A phenylalanine at the very end of the chain marks the site on the target, the bacterial small ribosomal subunit protein uS8. The starting design, an 85-residue minibinder, meets this site mainly with two helices. All structures are computed, and every statement about binding comes from a prediction, not a measurement.

Target sequence: MTHPISDMVVRIKNAYKVGKERVSMPYSKLKENICEILKEEGFINDFTIENVDLISIKSINIKLAYFEKVKPVIVDIKTTSTPGIKFYKKVKDMRRYKNGLGVEIFSTSSGILTDVSCRKEGVGGLSLLTVF

Starting design: DDLSEAELQRLYREIEAIMEIYFPPYREAERRLREHRRRYGYQESPEVEALTELKLRLFVKLVELQQQLDDAEERIRRIRRRARQ

Modelled complex:
């Protein structure tokens, strides 16, 4: 079984590699929350949730962001925690990812948050991915 | 591959100094875009277009510098590991 966040990351990477304007993947609330962060931070232009058929099977469609129409805004995106290796961080151990040029995304008791939001709210969490 | 640890540390500091020139206008552009979005939503305007272009140009330059910092740091770590053996 493919790790859902790893699948998301691979689909985004592959779409950028061939210069696609959009990429689709199966819906989950986790992926939706990650997309909200990516849009707010400017790494993607937008995303939509689309019904695939009449039985409410859903997909996420992401509009990818490019600089000067050809250069991907995302330089790199990587999963951090996997089913076999989990990386929990307390607030005191969180540093700004790439000097603030990127973000690290966490699963916390307060939801899916960036490193900055975790520090602001005073909560630690499980590191899910980094992007910059 | 012949730089010493001291030379790599000097290079690292030089790159950091250059980044300090580019970070303030980058963060200001980012701040102004976030404030515009907070007040007016995702409304297009000449100001938003200019700030977006400026932010992205600075971002690209800062990313290039950050990658040089990451490389220098990794090379320093490799030298230190060899010295401990």
């Amino acid at each position: 079984m493919t790790h859902p966040i790893s699948d998301m990351v691979v689909r985004i990477k592959n779409a950028y590699k061939v210069g696609k304007e959009r990429v689709s993947m199966p819906y989950s609330k986790l992926k939706e929350n990650i997309c909200e962060i990516l849009k707010e931070e400017g790494f993607i232009n937008d995303f939509t949730i689309e019904n695939v058929d009449l039985i409410s099977i859903k997909s996420i469609n992401i509009k990818l962001a490019y600089f000067e129409k050809v250069k991907p805004v995302i330089v790199d995106i990587k999963t951090t925690s996997t089913p076999g290796i989990k990386f929990y961080k307390k607030v005191k151990d969180m540093r700004r990812y790439k000097n603030g040029l990127g973000v690290e995304i966490f699963s916390t008791s307060s939801g899916i948050l960036t490193d900055v939001s975790c520090r602001k709210e005073g909560v630690g969490g499980l590191s899910l991915l980094t992007v910059f | 591959d012949d730089l010493s640890e001291a030379e790599l540390q000097r290079l690292y500091r030089e790159i950091e100094a250059i980044m300090e020139i580019y970070f303030p206008p980058y963060r200001e552009a980012e701040r102004r875009l976030r404030e515009h979005r907070r007040r007016y939503g995702y409304q297009e305007s000449p100001e938003v277009e200019a700030l977006t272009e400026l932010k992205l140009r600075l971002f690209v330059k800062l990313v290039e510098l950050q990658q040089q910092l990451d490389d220098a740091e990794e090379r320093i770590r490799r030298i230190r590991r060899r010295a401990r053996q």

## Trial 1: Y42R/R57Y/Q66L

Binder Tyr42 rests against target Lys39. Binder Arg57 touches target Phe67 and pairs with Glu68, while binder Gln66 lies against target Lys98 and Leu101 and hydrogen-bonds to Asn99. The predicted effect on binding is strongly unfavorable. The variant has no reliable placement, so the loss cannot be traced to one change.

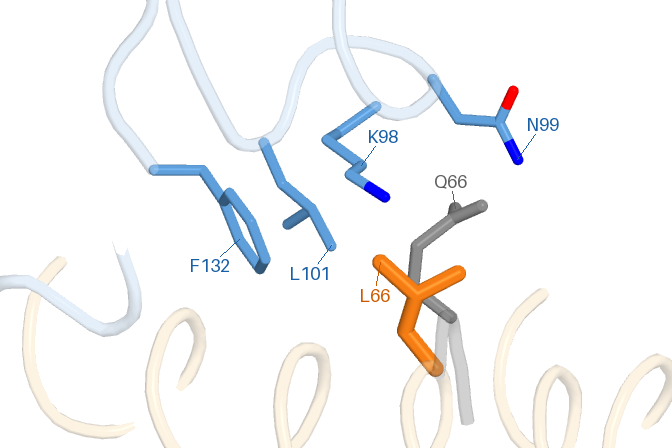
Q66L is shown near target Lys98, Asn99, Leu101 and Phe132, with the old side chain gray, the new one orange and target residues blue. Each close-up shows one of several predicted models, with close polar atoms joined by dashes; the text follows the consensus of the predictions, so the two can differ.

## Trial 2: F59T

Binder Phe59, in the second helix, contacts target Leu101. F59T severely impairs predicted binding. No dependable complex emerges, probably because threonine is too small to cover the hydrophobic surface beneath the ring.

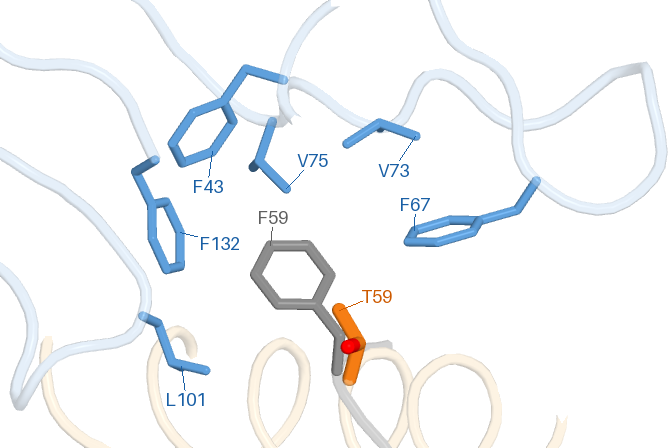
F59T is shown with target Phe43, Val73, Leu101 and Phe132.

## Trial 3: V63A

Binder Val63, one turn further along, touches target Val75 and Phe132. Under V63A, predicted affinity rises sharply, and the variant becomes the running best. Ala63 keeps only the Phe132 contact, and binder Phe59 now reaches that ring too. The smaller side chain probably lets the helix settle closer.

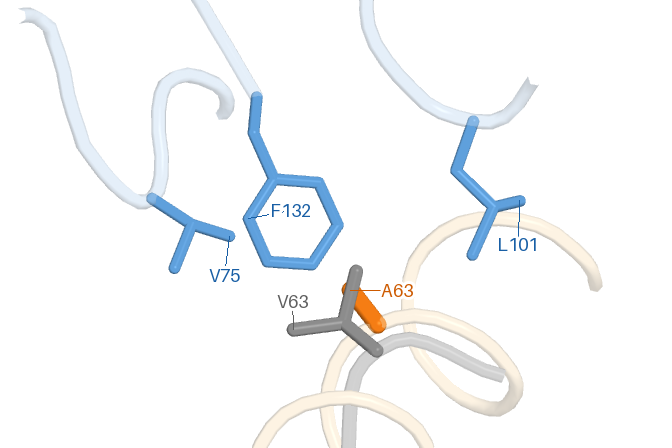
V63A is shown with target Val75, Leu101 and Phe132.

## Trial 4: Q66W

Binder Gln66 now touches target Lys98, Leu101 and Phe132 and hydrogen-bonds to Asn99. For predicted binding, Q66W is unfavorable. Tryptophan reaches the same residues without the hydrogen bond, and binder Arg57 loses its salt bridge to target Glu68. New contacts elsewhere do not compensate, suggesting that glutamine's combination of reach and polarity matters.

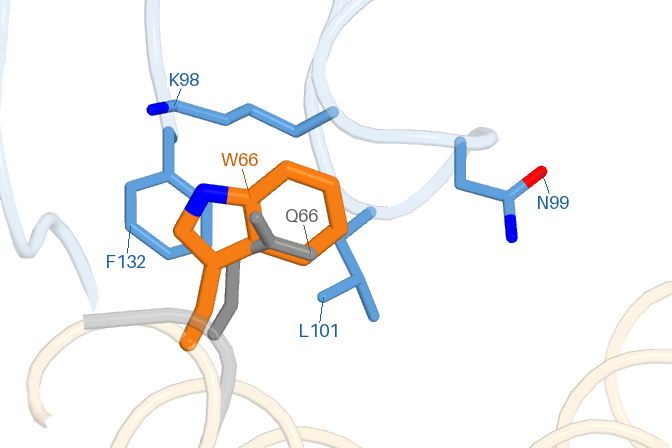
Q66W is shown with target Lys98, Asn99, Leu101 and Phe132.

## Trial 5: R27H/Y42N/F59Q

Binder Arg27 hydrogen-bonds to the backbone of target Asn99, binder Tyr42 grazes target Glu40, and binder Phe59 sits against target Phe43, Leu101 and Phe132. Together the changes greatly weaken predicted binding. The binder's position becomes uncertain. Losing the ring at 59 is a plausible cause, given F59T, but is not isolated here.

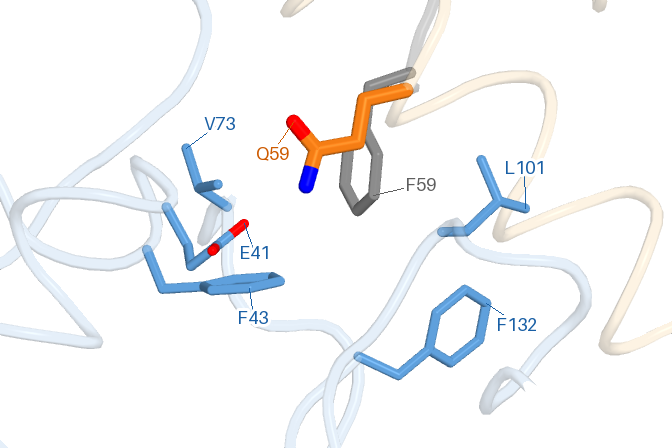
F59Q is overlaid on the earlier design's pose, near target Phe43, Leu101 and Phe132.

## Trial 6: Y42E/V60F/A63G

Binder Tyr42 skims target Glu40, binder Val60 contacts target Phe67 and Lys71, and binder Ala63 meets target Phe132. Under these changes, computed affinity drops steeply. No trustworthy arrangement is found. Glycine may loosen the helix and glutamate may repel Glu40, but the effects cannot be separated.

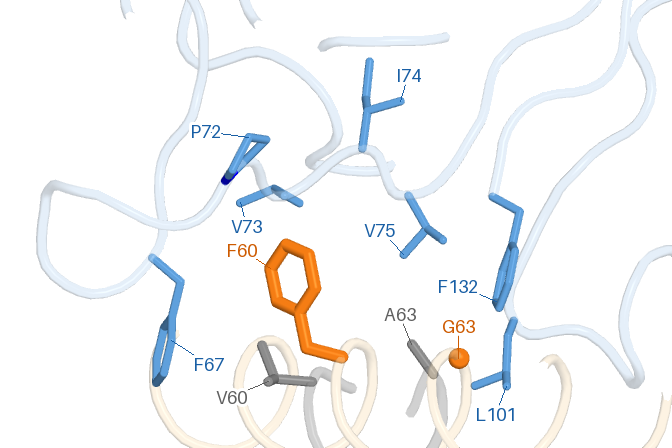
V60F/A63G is overlaid on the earlier design's pose, near target Phe67, Val75 and Phe132.

## Trial 7: E64Y/D70S

Binder Glu64 lightly brushes target Lys71, and binder Asp70 forms a salt bridge with target Lys98. The predicted result is highly unfavorable. Tyr64 finds no stable partner, Ser70 hardly reaches Lys98, and binder Val60 leaves Lys71. Losing the charge pair is a likely contributor.

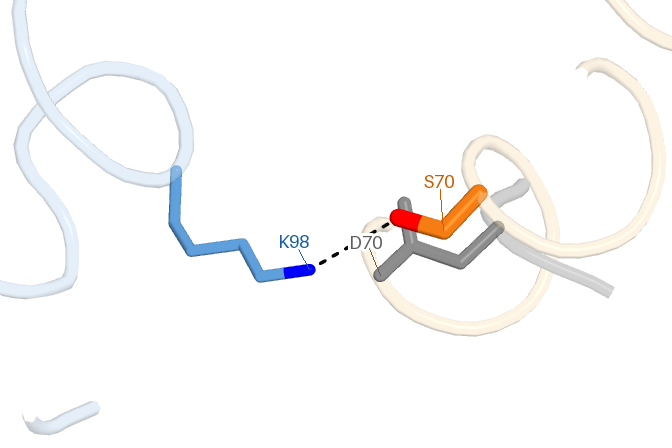
D70S is shown with target Lys98.

## Trial 8: F23L/Y42H/Q66M

Binder Phe23 covers target Asn99 and Leu101, binder Tyr42 grazes target Glu40, and binder Gln66 bonds to Asn99 amid Lys98, Leu101 and Phe132. The combination impairs predicted binding. Leu23 only brushes its partners, His42 has none, and Met66 retains just Lys98 and Phe132. The salt bridge from binder Arg57 also disappears. A weaker hold on the target's Asn99–Leu101 loop may explain the decline.

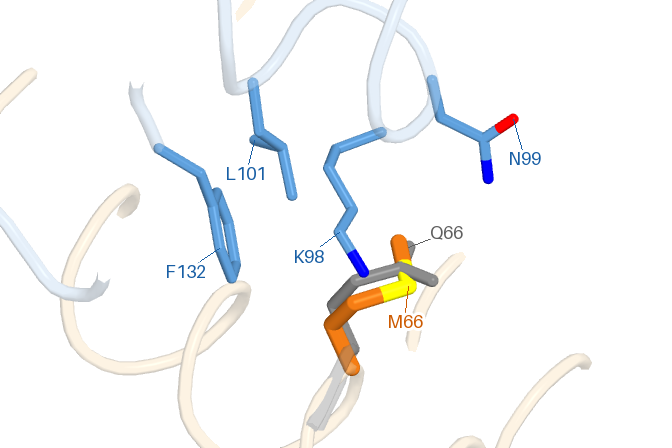
Q66M is shown with target Lys98, Asn99, Leu101 and Phe132.

## Trial 9: F59H/L62I/Q66W

Binder Phe59, Leu62 and Gln66 all touch target Leu101, with Phe59 and Gln66 also reaching target Phe132. Under these changes, modelled affinity falls sharply. Ile62 keeps Leu101, but neither His59 nor Trp66 contacts Phe132, and the Asn99 hydrogen bond is gone. Q66W is unfavorable alone, and the smaller, more polar ring at 59 probably adds to the cost.

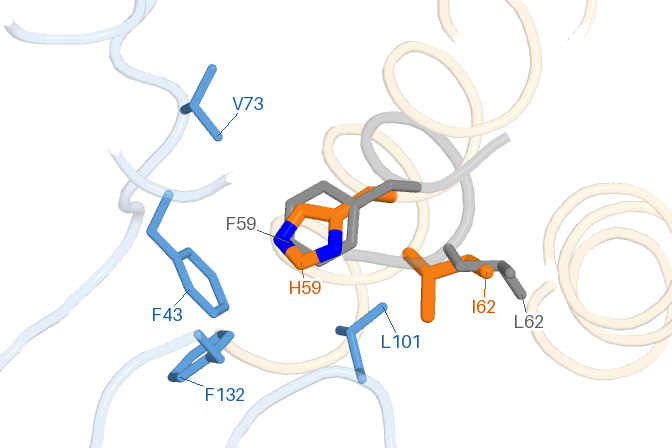
F59H/L62I is shown with target Phe43, Val73, Leu101 and Phe132.

## Trial 10: Y42W/Q67I

Binder Tyr42, in the loop between the helices, has only a glancing contact with target Glu40, while binder Gln67 touches target Val75. The predicted effect is favorable, and both changes join the running best. Trp42 lies against target Lys39 and Glu40, and Ile67 lightly touches Val75 and Phe132. The broad indole may cover the carbon stems of the charged residues, though either change could supply the gain.

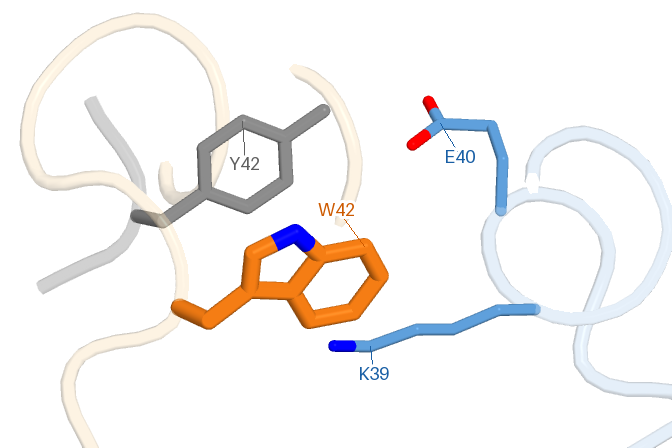
Y42W is shown with target Lys39 and Glu40.

## Trial 11: F23M/R38E

Binder Phe23 contacts target Asn99 and Leu101, whereas binder Arg38 has no lasting partner. The pair leaves predicted binding about the same and is not kept. Met23 retains Leu101, and Glu38 stays clear of the target. A long hydrophobic side chain appears adequate at 23.

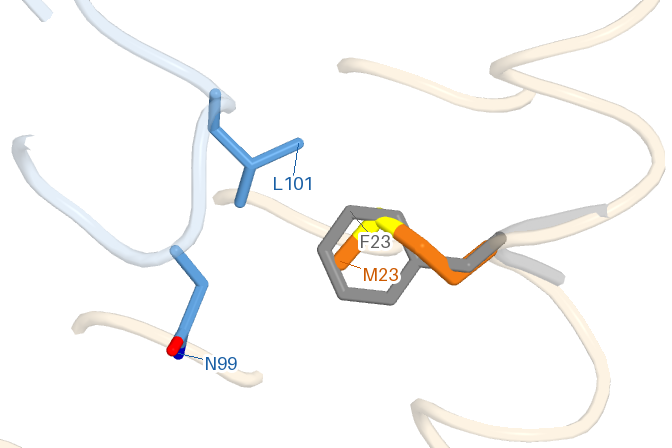
F23M is shown with target Asn99 and Leu101.

## Trial 12: Q66N/I67Y

Binder Gln66 spans target Lys98, Asn99, Leu101 and Phe132, and binder Ile67 skims target Val75 and Phe132. Under Q66N/I67Y, predicted affinity declines steeply. Asn66 keeps the hydrogen bond to Asn99 but none of the surrounding contacts, Tyr67 finds no steady partner, and binder Val60 loses target Lys71. The hydrogen bond alone seems insufficient, although the tyrosine may share responsibility.

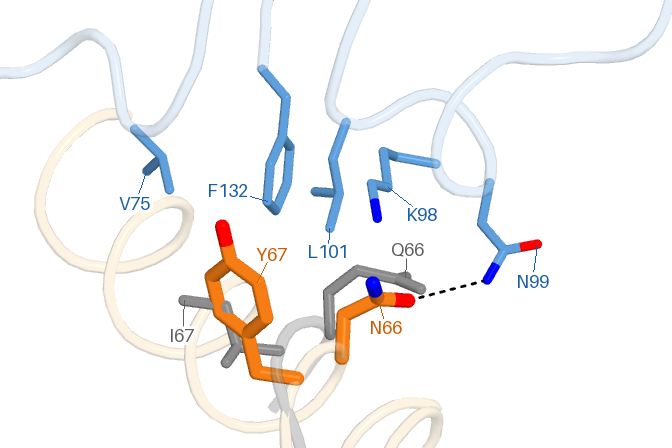
Q66N/I67Y is shown with target Val75, Lys98, Asn99, Leu101 and Phe132.

## Trial 13: L56M/F59N

Binder Leu56 touches target Phe67 and Val73, and binder Phe59 nestles among target Phe43, Val75, Leu101 and Phe132. The computed outcome is strongly unfavorable. Met56 extends to target Gly42 and Phe43. Asn59 hydrogen-bonds to the Leu101 backbone but abandons the rest of the patch, and binder Arg37 loses its salt bridge to target Glu40. New polar contacts apparently cannot replace the buried ring.

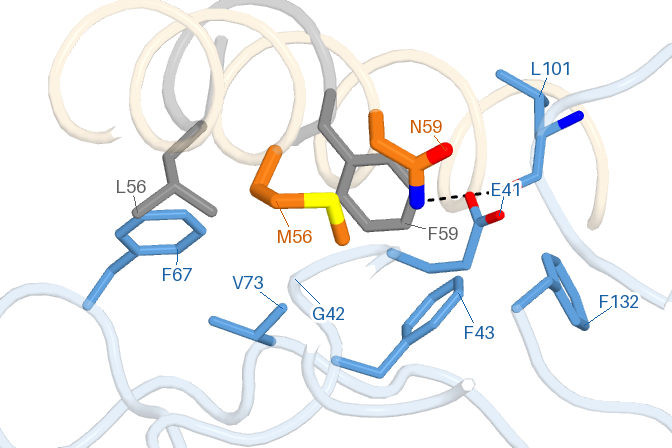
L56M/F59N is shown with target Gly42, Phe43, Phe67, Leu101 and Phe132.

## Trial 14: E30R/F59W/V60F

Binder Glu30 lies near the like charge of target Glu41, binder Phe59 occupies the hydrophobic patch, and binder Val60 touches target Phe67 and Lys71. The set improves predicted binding and becomes the running best. Arg30 forms a salt bridge with Glu41. Trp59 keeps the patch contacts and adds a hydrogen bond to the target's Leu101 backbone, Phe60 keeps valine's partners, and binder Ile67 closes on target Phe132. Charge matching and fuller burial are both plausible reasons, though neither is isolated.

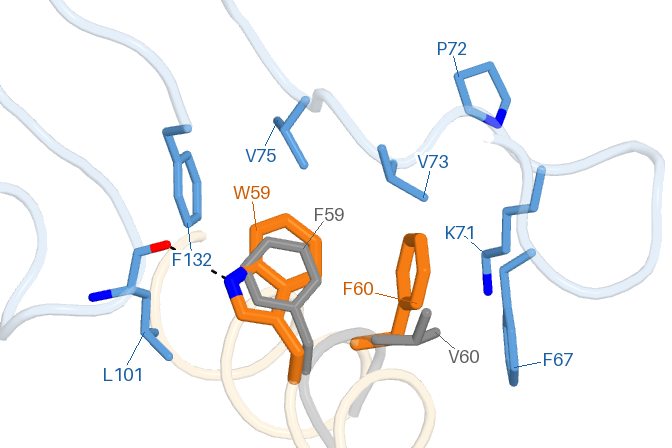
F59W/V60F is shown with target Phe67, Lys71, Val75, Leu101 and Phe132.

## Trial 15: W42R/W59R/A63V

Binder Trp42 covers target Lys39 and Glu40, binder Trp59 fills the patch, and binder Ala63 meets target Phe132. Under these changes, predicted affinity moves downward. Arg42 brings a like charge to Lys39. Arg59 bonds to the backbone of target Val73 and Leu101, but of the hydrophobic contacts keeps only Phe43. Val63 still touches Phe132, reversing an earlier favorable change, and binder Arg34 loses its salt bridge to target Glu41. Each change could contribute.

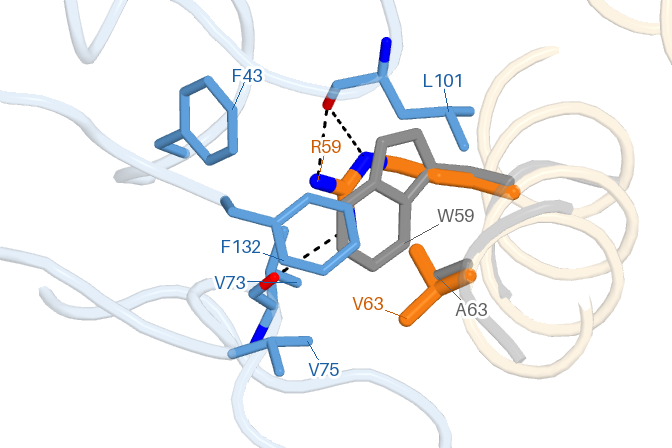
W59R/A63V is shown with target Phe43, Val73, Val75, Leu101 and Phe132.

## Trial 16: W42M/F60W/L69I

Binder Trp42 rests on target Lys39 and Glu40, binder Phe60 contacts target Phe67 and Lys71, and binder Leu69 grazes target Asn99. The predicted effect is unfavorable. Met42 only brushes Lys39, and Ile69 has no stable contact. Trp60 adds target Val75 and a hydrogen bond to the Pro72 backbone, but binder Trp59 shifts from Phe43 and Val75 toward Val73 and Ile74. Crowding between the tryptophans, or thinner coverage at 42, may outweigh the additions.

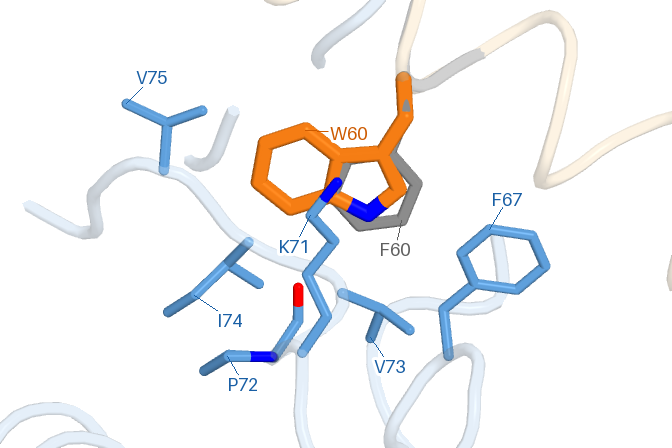
F60W is shown with target Phe67, Lys71, Pro72 and Val75.

## What the target favors

The best design comes from trial 14 and carries E30R/Y42W/F59W/V60F/V63A/Q67I. Its interface is modelled with confidence, and its predicted binding far exceeds that of the start.

Final design: DDLSEAELQRLYREIEAIMEIYFPPYREARRRLREHRRRYGWQESPEVEALTELKLRLWFKLAELQIQLDDAEERIRRIRRRARQ

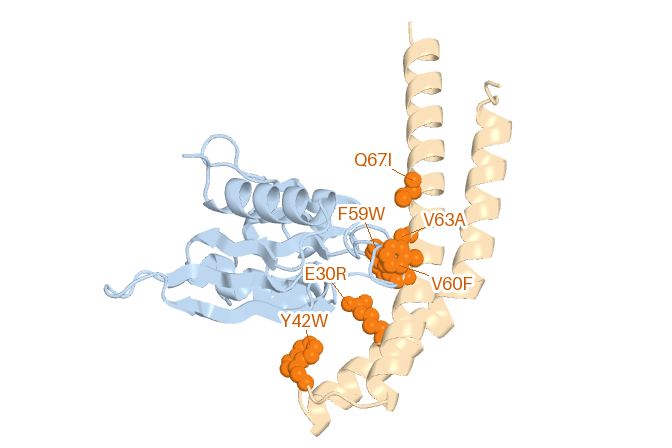
The final complex is shown with the target pale blue, the binder pale orange and the changed side chains as orange spheres.

The predictions favor a large aromatic residue at binder position 59, set among target Phe43, Val75, Leu101 and Phe132, with alanine at 63 to allow a close approach. They favor glutamine at 66, which both bonds to target Asn99 and covers its neighbors. Hydrophobic binder residues at 23, 26 and 62 surround target Leu101, while binder Leu56 and Phe60 meet target Phe67 and binder Ile67 meets target Phe132.

At the rim, the favored design pairs opposite charges: binder Arg30 and Arg34 with target Glu41, binder Arg37 with target Glu40, and binder Asp70 with target Lys98. Binder Trp42 covers target Lys39 and Glu40. Support for these rim choices, and for Phe60 and Ile67, comes only from combined changes or modelled contacts.

The predictions argue against small or strongly polar residues at 59, valine at 63, and replacing Gln66. With less certainty, they also disfavor removing the charge at 70 and placing a second tryptophan at 60.